A tryptophan, with its broad two-ring side chain, sits on a strand of the target, a YdhG-like domain-containing protein. It shares the site with a leucine, an isoleucine, and loops bearing a phenylalanine, a methionine and several lysines. The design that faces it is a helical minibinder of 74 residues. Every structure and outcome here comes from computation, not from experiment.

Target sequence: MKEQIKEQINSYSVEVVDMFEHLRQLLFDSAPCEPEEKLWAKLPSYYVGKSFVRLIPFKDHINIEAQAALSHKEELTGYKFTPKGMLQIYFRQDIPSEILKRIFAETLAG

Starting binder: QSFLERFKSVIKELRENYSGEKIEILGEVANIYDDAEEAEDLIVNLIKDLYGGEISKLPKDEVLEGLLNKVKSQ

Folding the sequences together gives this model.
Amino acid sequence: MKEQIKEQINSYSVEVVDMFEHLRQLLFDSAPCEPEEKLWAKLPSYYVGKSFVRLIPFKDHINIEAQAALSHKEELTGYKFTPKGMLQIYFRQDIPSEILKRIFAETLAG
Amino acid sequence: QSFLERFKSVIKELRENYSGEKIEILGEVANIYDDAEEAEDLIVNLIKDLYGGEISKLPKDEVLEGLLNKVKSQ
């Protein structure tokens, strides 16, 4: 994990940090090749070419910006989406790992 | 009017009348957030990092006016 991203997420609760690291691992496991990890506008961002996923931490949830997320909305009953279509996962919820692997792979394949 | 609504209004005006990488970055950030309470500190800190100088010294509630004045004076 890039040092700048590690420093930024360390300001969050242990629950949010643990969830961030889990989501990051799912993303790296699902990507067609190793993503470029960087901060874009202070947001943790993961690029394969022009395709990207963003993991945006808040105090009790993480927003996932991924182009394919909305197409899986019917499989994500019980999870909220922002009006822009970002998937929200609260640390009190289970991580929907199987669906997320598909979302990440589809998003990063372009 | 929430901070996020004010930010979106300021950035819309700036993008209509000015150009630049910093303005485009802020425009994209304005499209990402829908919850003003959670986004305020991140956006304030981003503006201070992008512009620095006098803006970085402003109280949180003066940052948007400072940004607007800075860009208009260029």
């Amino acid at each position: 994990m890039k040092e700048q991203i590690k420093e930024q997420i360390n300001s969050y609760s242990v629950e949010v940090v643990d969830m961030f690291e889990h989501l990051r691992q799912l993303l790296f496991d699902s990507a067609p090749c190793e993503p470029e990890e960087k901060l874009w506008a202070k947001l943790p961002s993961y690029y394969v070419g022009k395709s990207f996923v963003r993991l945006i931490p808040f105090k009790d949830h993480i927003n996932i910006e991924a182009q394919a997320a909305l197409s899986h909305k019917e499989e994500l009953t019980g999870y909220k989406f922002t009006p822009k279509g970002m998937l929200q996962i609260y640390f009190r919820q289970d991580i929907p790992s199987e669906i997320l692997k598909r979302i990440f792979a589809e998003t990063l394949a372009g | 009017q929430s901070f996020l609504e004010r930010f979106k209004s300021v950035i819309k005006e700036l993008r209509e009348n000015y150009s630049g990488e910093k303005i485009e970055i802020l425009g994209e950030v304005a499209n990402i957030y829908d919850d003003a309470e959670e986004a305020e500190d991140l956006i304030v800190n981003l503006i201070k990092d992008l512009y620095g100088g006098e803006i970085s010294k402003l109280p949180k509630d003066e940052v948007l006016e400072g940004l607007l004045n800075k860009v208009k004076s260029q």

At the start, the binder's second helix lays Glu28, Val29 and Ile32 against that tryptophan, Trp40. The following loop reaches target Ile56, Phe58 and Pro83, and the third helix meets target Ala41 and Lys42. Each trial mutates the working design, meaning the best so far, and is compared with it.

## Trial 1: E38I

What does E38I do to a binder loop glutamate that rests on target Phe58, hydrogen-bonds to His61 and sits near the like-charged Asp60? The design ranks worse and is set aside. It has no reliable pose, but losing a polar partner for His61 may cost more than relieving the repulsion gains.

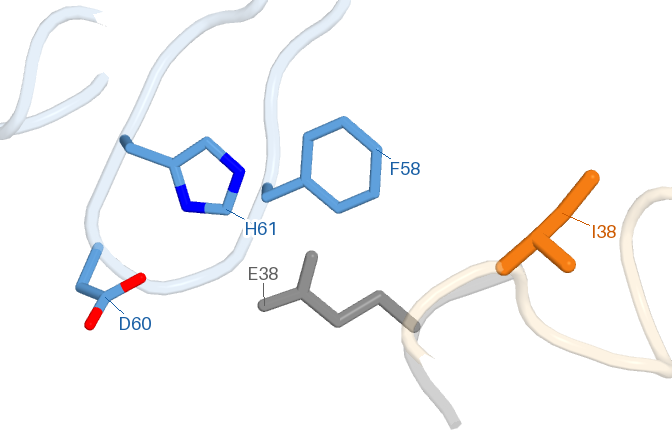
E38I near target Phe58, Asp60 and His61, with the old side chain gray, the new one orange and target residues blue. The close-ups each come from a single predicted structure, whose polar contacts are dashed; the text goes by what most predictions agree on, which may be fewer bonds.

## Trial 2: E28D and I32V

Binder Glu28 and Ile32 both lie against target Trp40, and Ile32 also reaches Met86. What happens when E28D and I32V trim a carbon from each? Predicted affinity falls, and the binder's placement becomes uncertain. The shorter side chains may cover the tryptophan less well, though neither can be blamed alone.

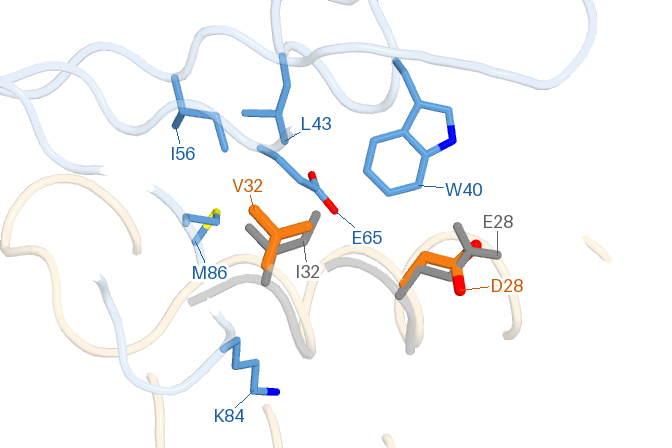
I32V and E28D, with target residues including Trp40 and Met86.

## Trial 3: N31E, I32L, A36E and E38D

How do N31E, I32L, A36E and E38D fare together? Binder Asn31 grazes target Lys84, Ile32 touches Trp40 and Met86, Ala36 has no steady partner, and Glu38 meets Phe58 and His61, close to Asp60.

The modelled interaction gets stronger, and all four mutations enter the working design. Binder Glu36 now lies on target Phe58 and hydrogen-bonds to Asn63 and Gln88. Asp38 contacts target Phe58 and Lys59, bonding to the latter's backbone, and the close approach to Asp60 is gone. Leu32 keeps target Met86, while Glu31 still only grazes Lys84. A better-fitting loop is plausible, but this trial cannot divide the credit.

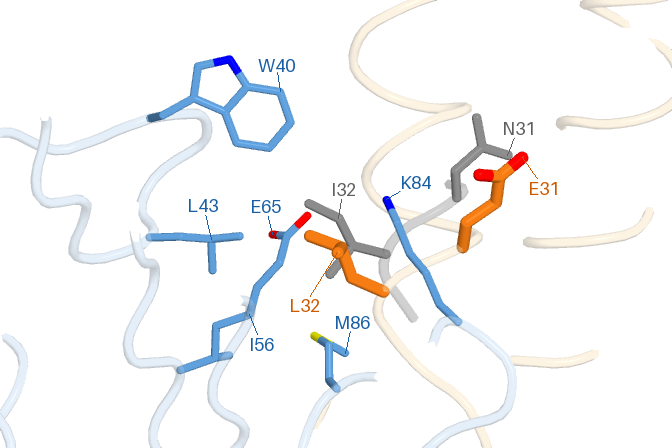
I32L and N31E, with target residues including Trp40, Lys84 and Met86.

## Trial 4: E31D and E36A

What if E31D shortens the binder residue beside target Lys84, while E36A removes the glutamate touching target Phe58, Asn63 and Gln88? The ranking holds about level, and the working design stays. Asp31 remains marginal and Ala36 makes no lasting contact, but binder Glu37 takes over those same target partners. That stand-in probably cushions the loss.

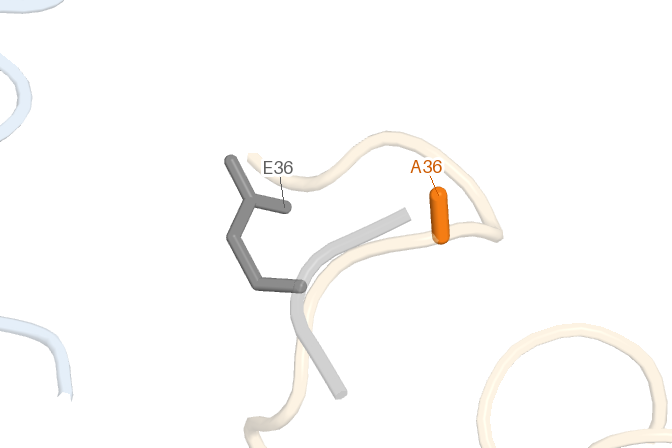
E36A, with the old binder laid onto the new pose and no target residue close enough to draw.

## Trial 5: E28P, L32K, E36D and L46F

Binder Glu28, Leu32, Glu36 and Leu46 rest on target Trp40, Met86, Phe58 and Ala41, respectively. Where do E28P, L32K, E36D and L46F take the design? It ranks far worse, with no dependable pose. Proline can disrupt a helix, and lysine brings charge to a greasy patch, so both are suspects, although the four effects cannot be separated.

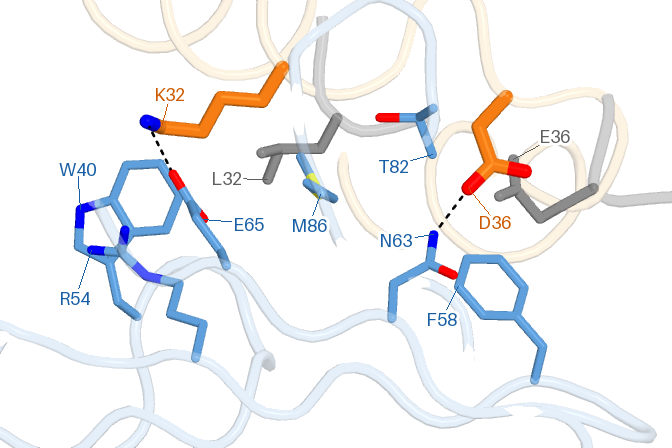
L32K and E36D, with target residues including Trp40, Phe58, Asn63 and Met86.

## Trial 6: L4I and N45Q

Binder Leu4, in the first helix, has no regular target contact, and Asn45, in the third, just brushes target Lys42. What comes of L4I and N45Q? Predicted affinity rises sharply, and both are carried forward.

Gln45 settles against target Lys42, as does binder Leu42. In the binder loop, Glu37 engages target Phe58 and Asn63 while Asp38 leaves Phe58. Glutamine's extra reach may explain the gain, but Ile4, despite having no steady contact, could contribute through the binder's fold.

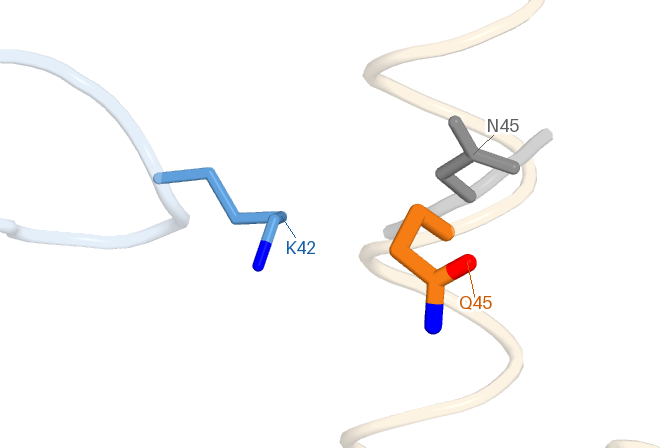
N45Q beside target Lys42.

## Trial 7: L46K

What is the effect of L46K, which replaces a third-helix leucine lying against target Ala41 and Lys42? The modelled interaction gets much weaker, and no trustworthy pose emerges. Leucine suits alanine's methyl group and lysine's hydrocarbon stem. The replacement probably spoils that fit while bringing two positive charges together.

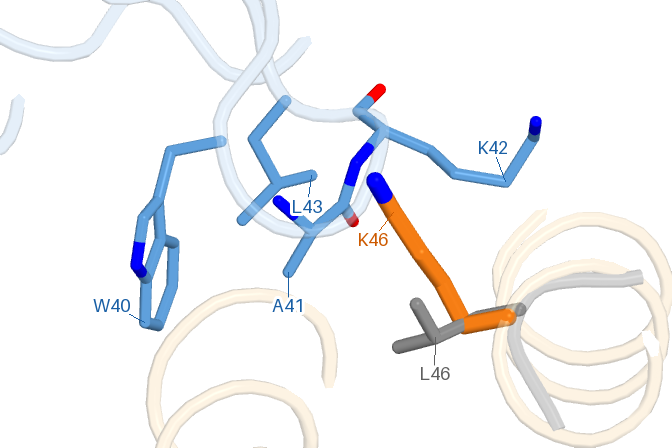
L46K laid onto the earlier design's pose, near target Trp40, Ala41, Lys42 and Leu43.

## Trial 8: E28D, E31D, L32P and L42K

Binder Glu28 touches target Trp40, Glu31 now forms a salt bridge with Lys84, Leu32 meets Met86, and Leu42 lies on Lys42 and Leu43. How does the design respond to E28D, E31D, L32P and L42K? The set is expected to hurt badly, and the new contacts cannot be placed with confidence. A proline within the helix and a positive charge near target Lys42 are both plausible causes.

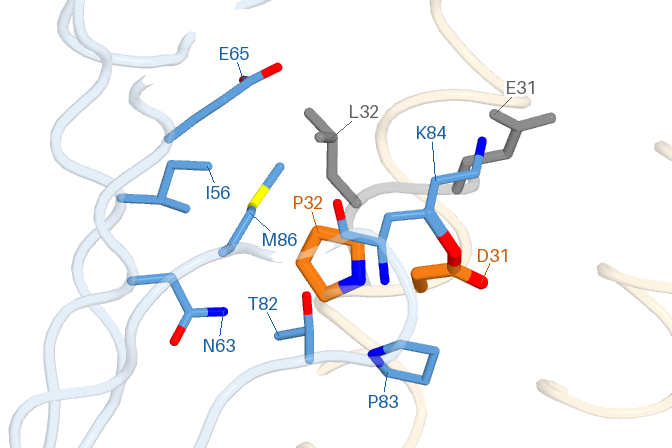
L32P and E31D, with target residues including Ile56, Lys84 and Met86.

## Trial 9: L32I

Binder Leu32 sits against target Met86. Does it matter if L32I alone restores the starting isomer? It does: predicted affinity falls. Ile32 touches target Leu43 and Lys84 as well as Met86, yet binder Glu37 loses target Phe58 and Asn63, and binder Leu42 loses Leu43. Binder Glu28 pairs with target Arg54 but also nears the like-charged Glu65.

Isoleucine branches closer to the backbone, which may seat the helix differently at the expense of other contacts. A residue can touch more of the target without improving the design.

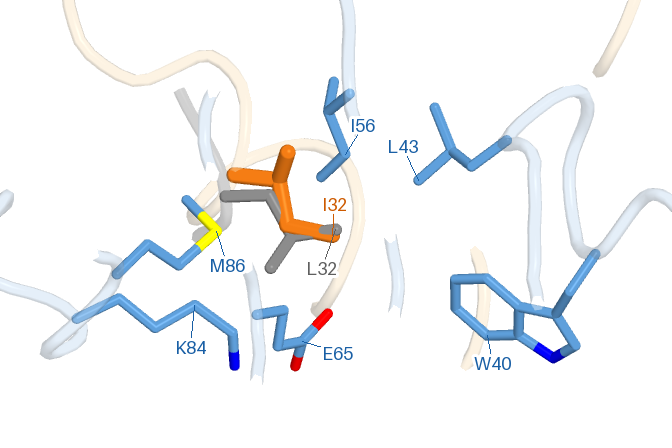
L32I, with target residues including Leu43, Lys84 and Met86.

## Trial 10: E31S, Y33I, L42K and D61K

What follows from E31S, Y33I, L42K and D61K? Binder Glu31 pairs with target Lys84, Tyr33 covers Ile56 and Phe58, Leu42 touches Lys42 and Leu43, and Asp61 has no steady partner.

The variant ranks far worse, and its pose shifts. The binder's new Lys42 contacts target Phe58 and hydrogen-bonds to Tyr12 and the Pro57 backbone, while Ser31 and Ile33 hardly reach the target. The new bonds apparently cannot replace the lost salt bridge and nonpolar packing.

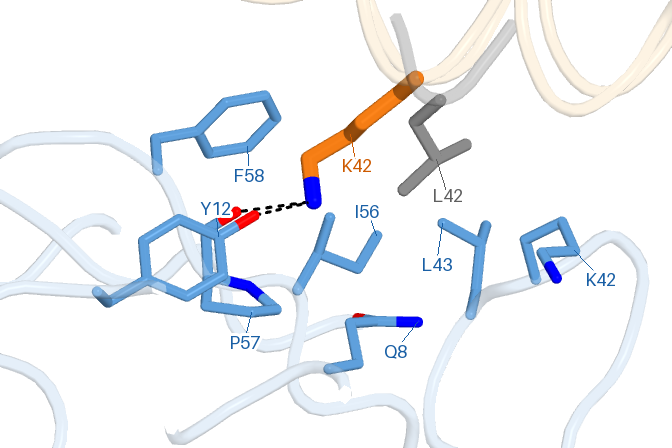
Binder L42K, with target residues including Tyr12, Pro57 and Phe58.

## Trial 11: I25V and D49T

Binder Ile25 skims target Trp40 and Ala41, and Asp49 makes a salt bridge with target Lys42. Which way do I25V and D49T move things? The modelled interaction gets weaker. Val25 skims the same residues, and Thr49 touches and hydrogen-bonds to the lysine. Trading a charge pair for a neutral bond is the likelier cause, though it is not isolated.

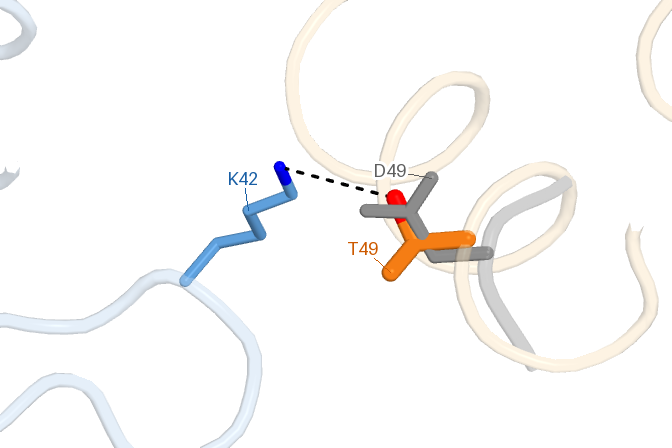
D49T beside target Lys42.

## Trial 12: L42F

What happens when L42F puts an aromatic ring where binder Leu42 meets target Lys42 and Leu43? The variant ranks better and becomes the working design. Phe42 keeps both partners, and its broad, flat face may cover them more fully.

Contacts move elsewhere too. Binder Glu36 replaces Glu37 on target Phe58, Asp38 regains its bond to the target Lys59 backbone, and Gln45 eases off target Lys42, so the benefit need not be entirely local.

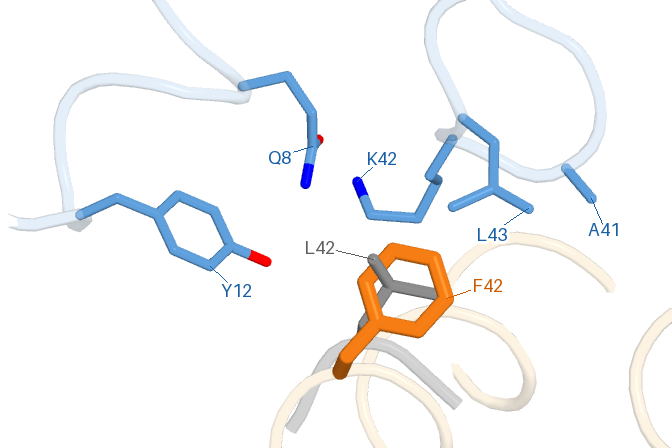
L42F, with target residues including Ala41, Lys42 and Leu43.

## Trial 13: E36W

Binder Glu36 lies against target Phe58. How does E36W, offering one aromatic group to another, turn out? Predicted affinity falls steeply. Trp36 still touches the phenylalanine, but binder Asp38 loses its bond to the target Lys59 backbone. Since alanine is tolerated here in trial 4, excess bulk in the loop seems a better explanation than lost charge.

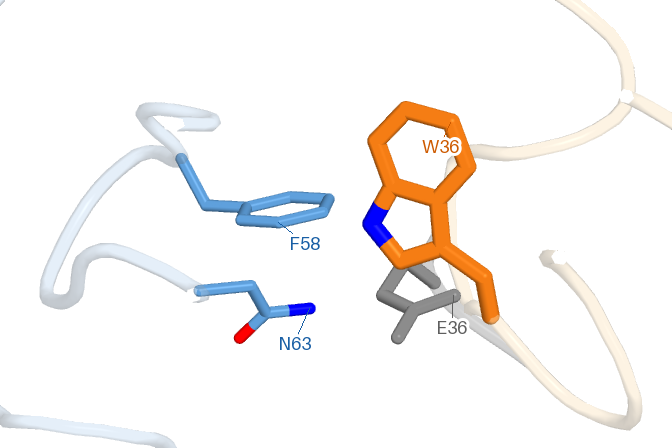
E36W near target Phe58 and Asn63.

## Trial 14: E31N, L32I, D38E and F42Y

Binder Glu31 touches target Lys84, Leu32 meets Ile56 and Met86, Asp38 contacts Phe58 and Lys59, and Phe42 covers Lys42 and Leu43. What do E31N, L32I, D38E and F42Y add up to?

They give a much weaker modelled interaction. Glu38 preserves its predecessor's contacts, and Tyr42 adds a hydrogen bond to the target Ala41 backbone. However, Asn31 scarcely reaches target Lys84, and neither Ile32 nor binder Tyr33 holds target Ile56. Trial 9 suggests that L32I accounts for part of the loss.

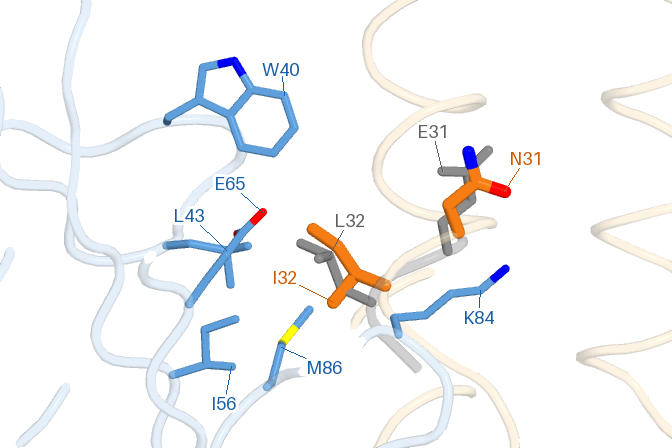
L32I and E31N, with target residues including Ile56, Lys84 and Met86.

## Trial 15: Y33A and D34L

In the binder loop, Tyr33 spans target Ile56 and Phe58, and Asp34 leans on target Pro83. How do Y33A and D34L play out? The pair is expected to hurt greatly. Ala33 retains only Phe58, and Leu34 finds no steady partner, with binder Asp35 taking over Pro83. Farther off, binder Leu46 loses target Ala41 and Asp49 loses its salt bridge, suggesting that this loop helps position the third helix.

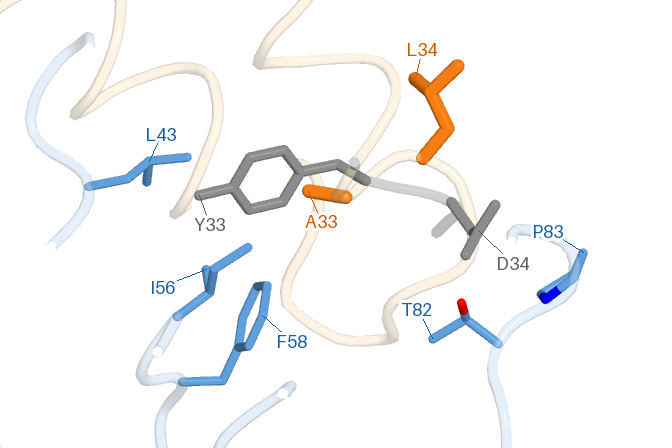
Y33A and D34L, with target residues including Ile56, Phe58 and Pro83.

## Trial 16: Y33V

And what of Y33V alone, which swaps the binder ring on target Ile56 and Phe58 for a small branched group? It ranks far worse. Val33 makes no stable target contact, and new hydrogen bonds from binder Glu36 to target His61 and Gln88 do not compensate. Being nonpolar seems insufficient here without the tyrosine's reach and shape.

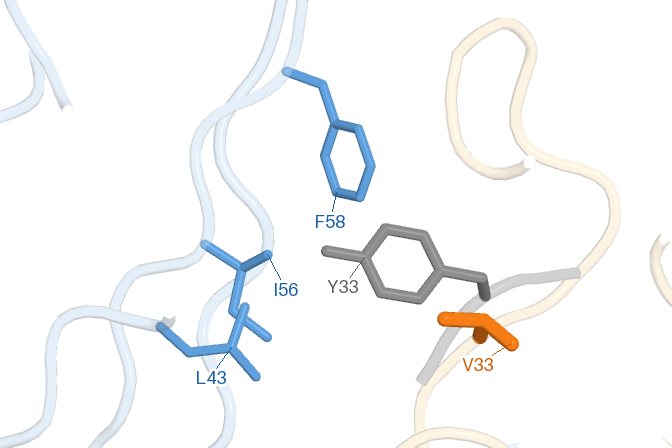
Y33V near target Leu43, Ile56 and Phe58.

## Trial 17: F42T

Binder Phe42 covers target Lys42 and Leu43. What does F42T, a change to a small polar residue, bring? The modelled interaction weakens. Thr42 keeps the lysine but misses Leu43, and binder Tyr33 slips off target Ile56. This fits a preference for a large nonpolar surface at position 42.

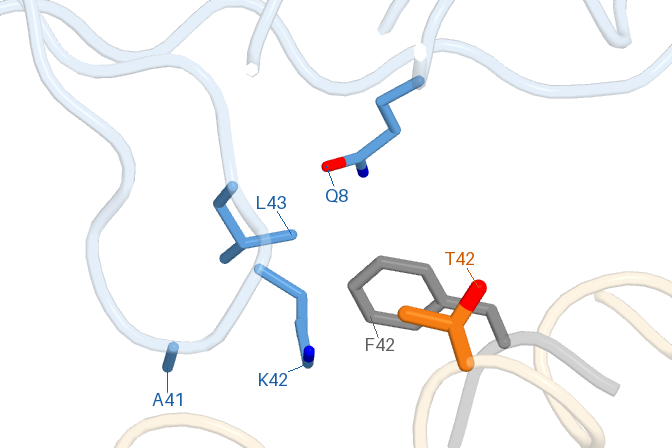
F42T near target Gln8, Ala41, Lys42 and Leu43.

## Trial 18: L32I and Q45D

Binder Leu32 contacts target Ile56 and Met86, while Gln45 now only brushes target Lys42. What results from combining L32I with Q45D? Predicted affinity drops. Asp45 forms no salt bridge with the lysine, and Ile32 trades target Ile56 for Lys84. The binder loop also loosens, with Tyr33 leaving target Ile56, Asp34 leaving Pro83 and Asp38 losing its backbone bond. As in trial 9, isoleucine may be disturbing its neighbours.

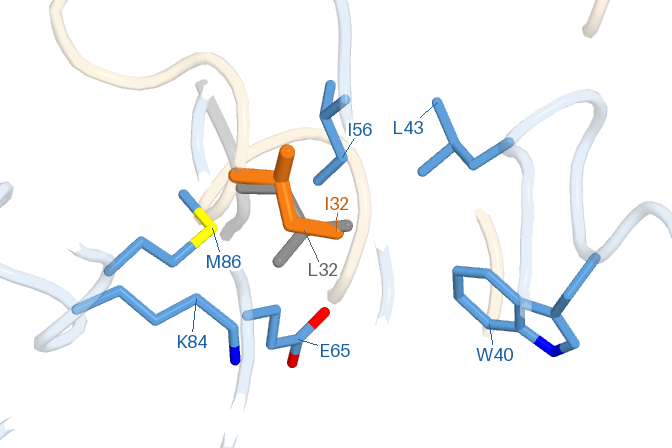
L32I, with target residues including Ile56, Lys84 and Met86.

## Trial 19: L32W and D38Y

How do L32W and D38Y fare, placing rings where binder Leu32 meets target Ile56 and Met86, and Asp38 meets target Phe58 and Lys59? The design ranks far worse, and its position on the target is unresolved. Crowding at either site, or loss of the aspartate's backbone bond, could be responsible.

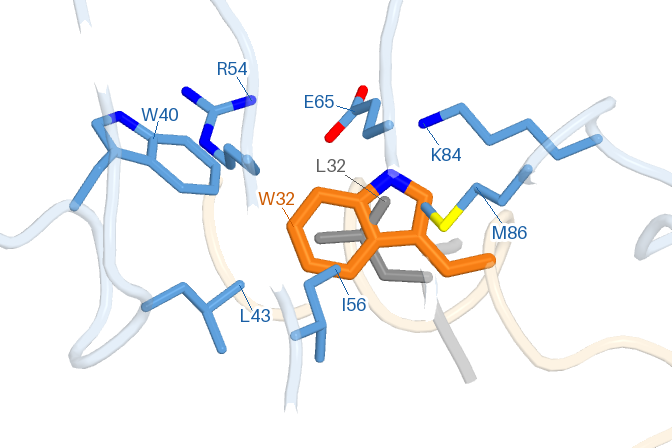
L32W, with target residues including Trp40, Ile56 and Met86.

## The resulting design

The best design overall comes from trial 12 and carries L4I, N31E, I32L, A36E, E38D, L42F and N45Q. It ranks far better than the start, and its interface is predicted with confidence.

Final binder: QSFIERFKSVIKELRENYSGEKIEILGEVAELYDDEEDAEDFIVQLIKDLYGGEISKLPKDEVLEGLLNKVKSQ

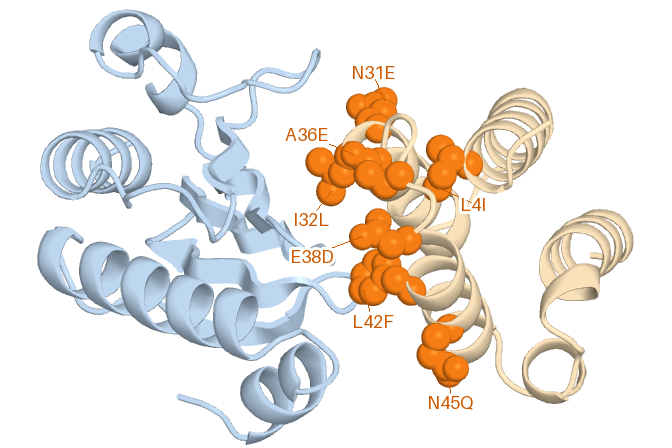
The whole final complex, with the target pale blue, the binder pale orange and side chains that differ from the start as orange spheres.

## What this target wants

The predictions favor a nonpolar core of well-matched shapes. Binder Tyr33 spans target Ile56 and Phe58, Leu32 fits Ile56 and Met86, Phe42 covers Lys42 and Leu43, and Leu46 meets Ala41 and Lys42. Single mutations support each choice: tyrosine over valine, leucine over isoleucine, phenylalanine over leucine or threonine, and leucine over lysine. Binder Glu28 and Val29 cover target Trp40, though neither is tested alone.

Around that core, the favored design is acidic, with binder Asp49 paired to target Lys42, Glu31 on Lys84 and Asp38 bonded to the Lys59 backbone. This evidence comes mostly from combined mutations, as does the case for keeping binder Ile4 and Gln45 together.

On the binder, the predictions argue against shrinking Tyr33, putting tryptophan at 36, making 38 nonpolar or placing lysine at 46. Less directly, they also disfavor lysine at 32 or 42 and proline in the second helix.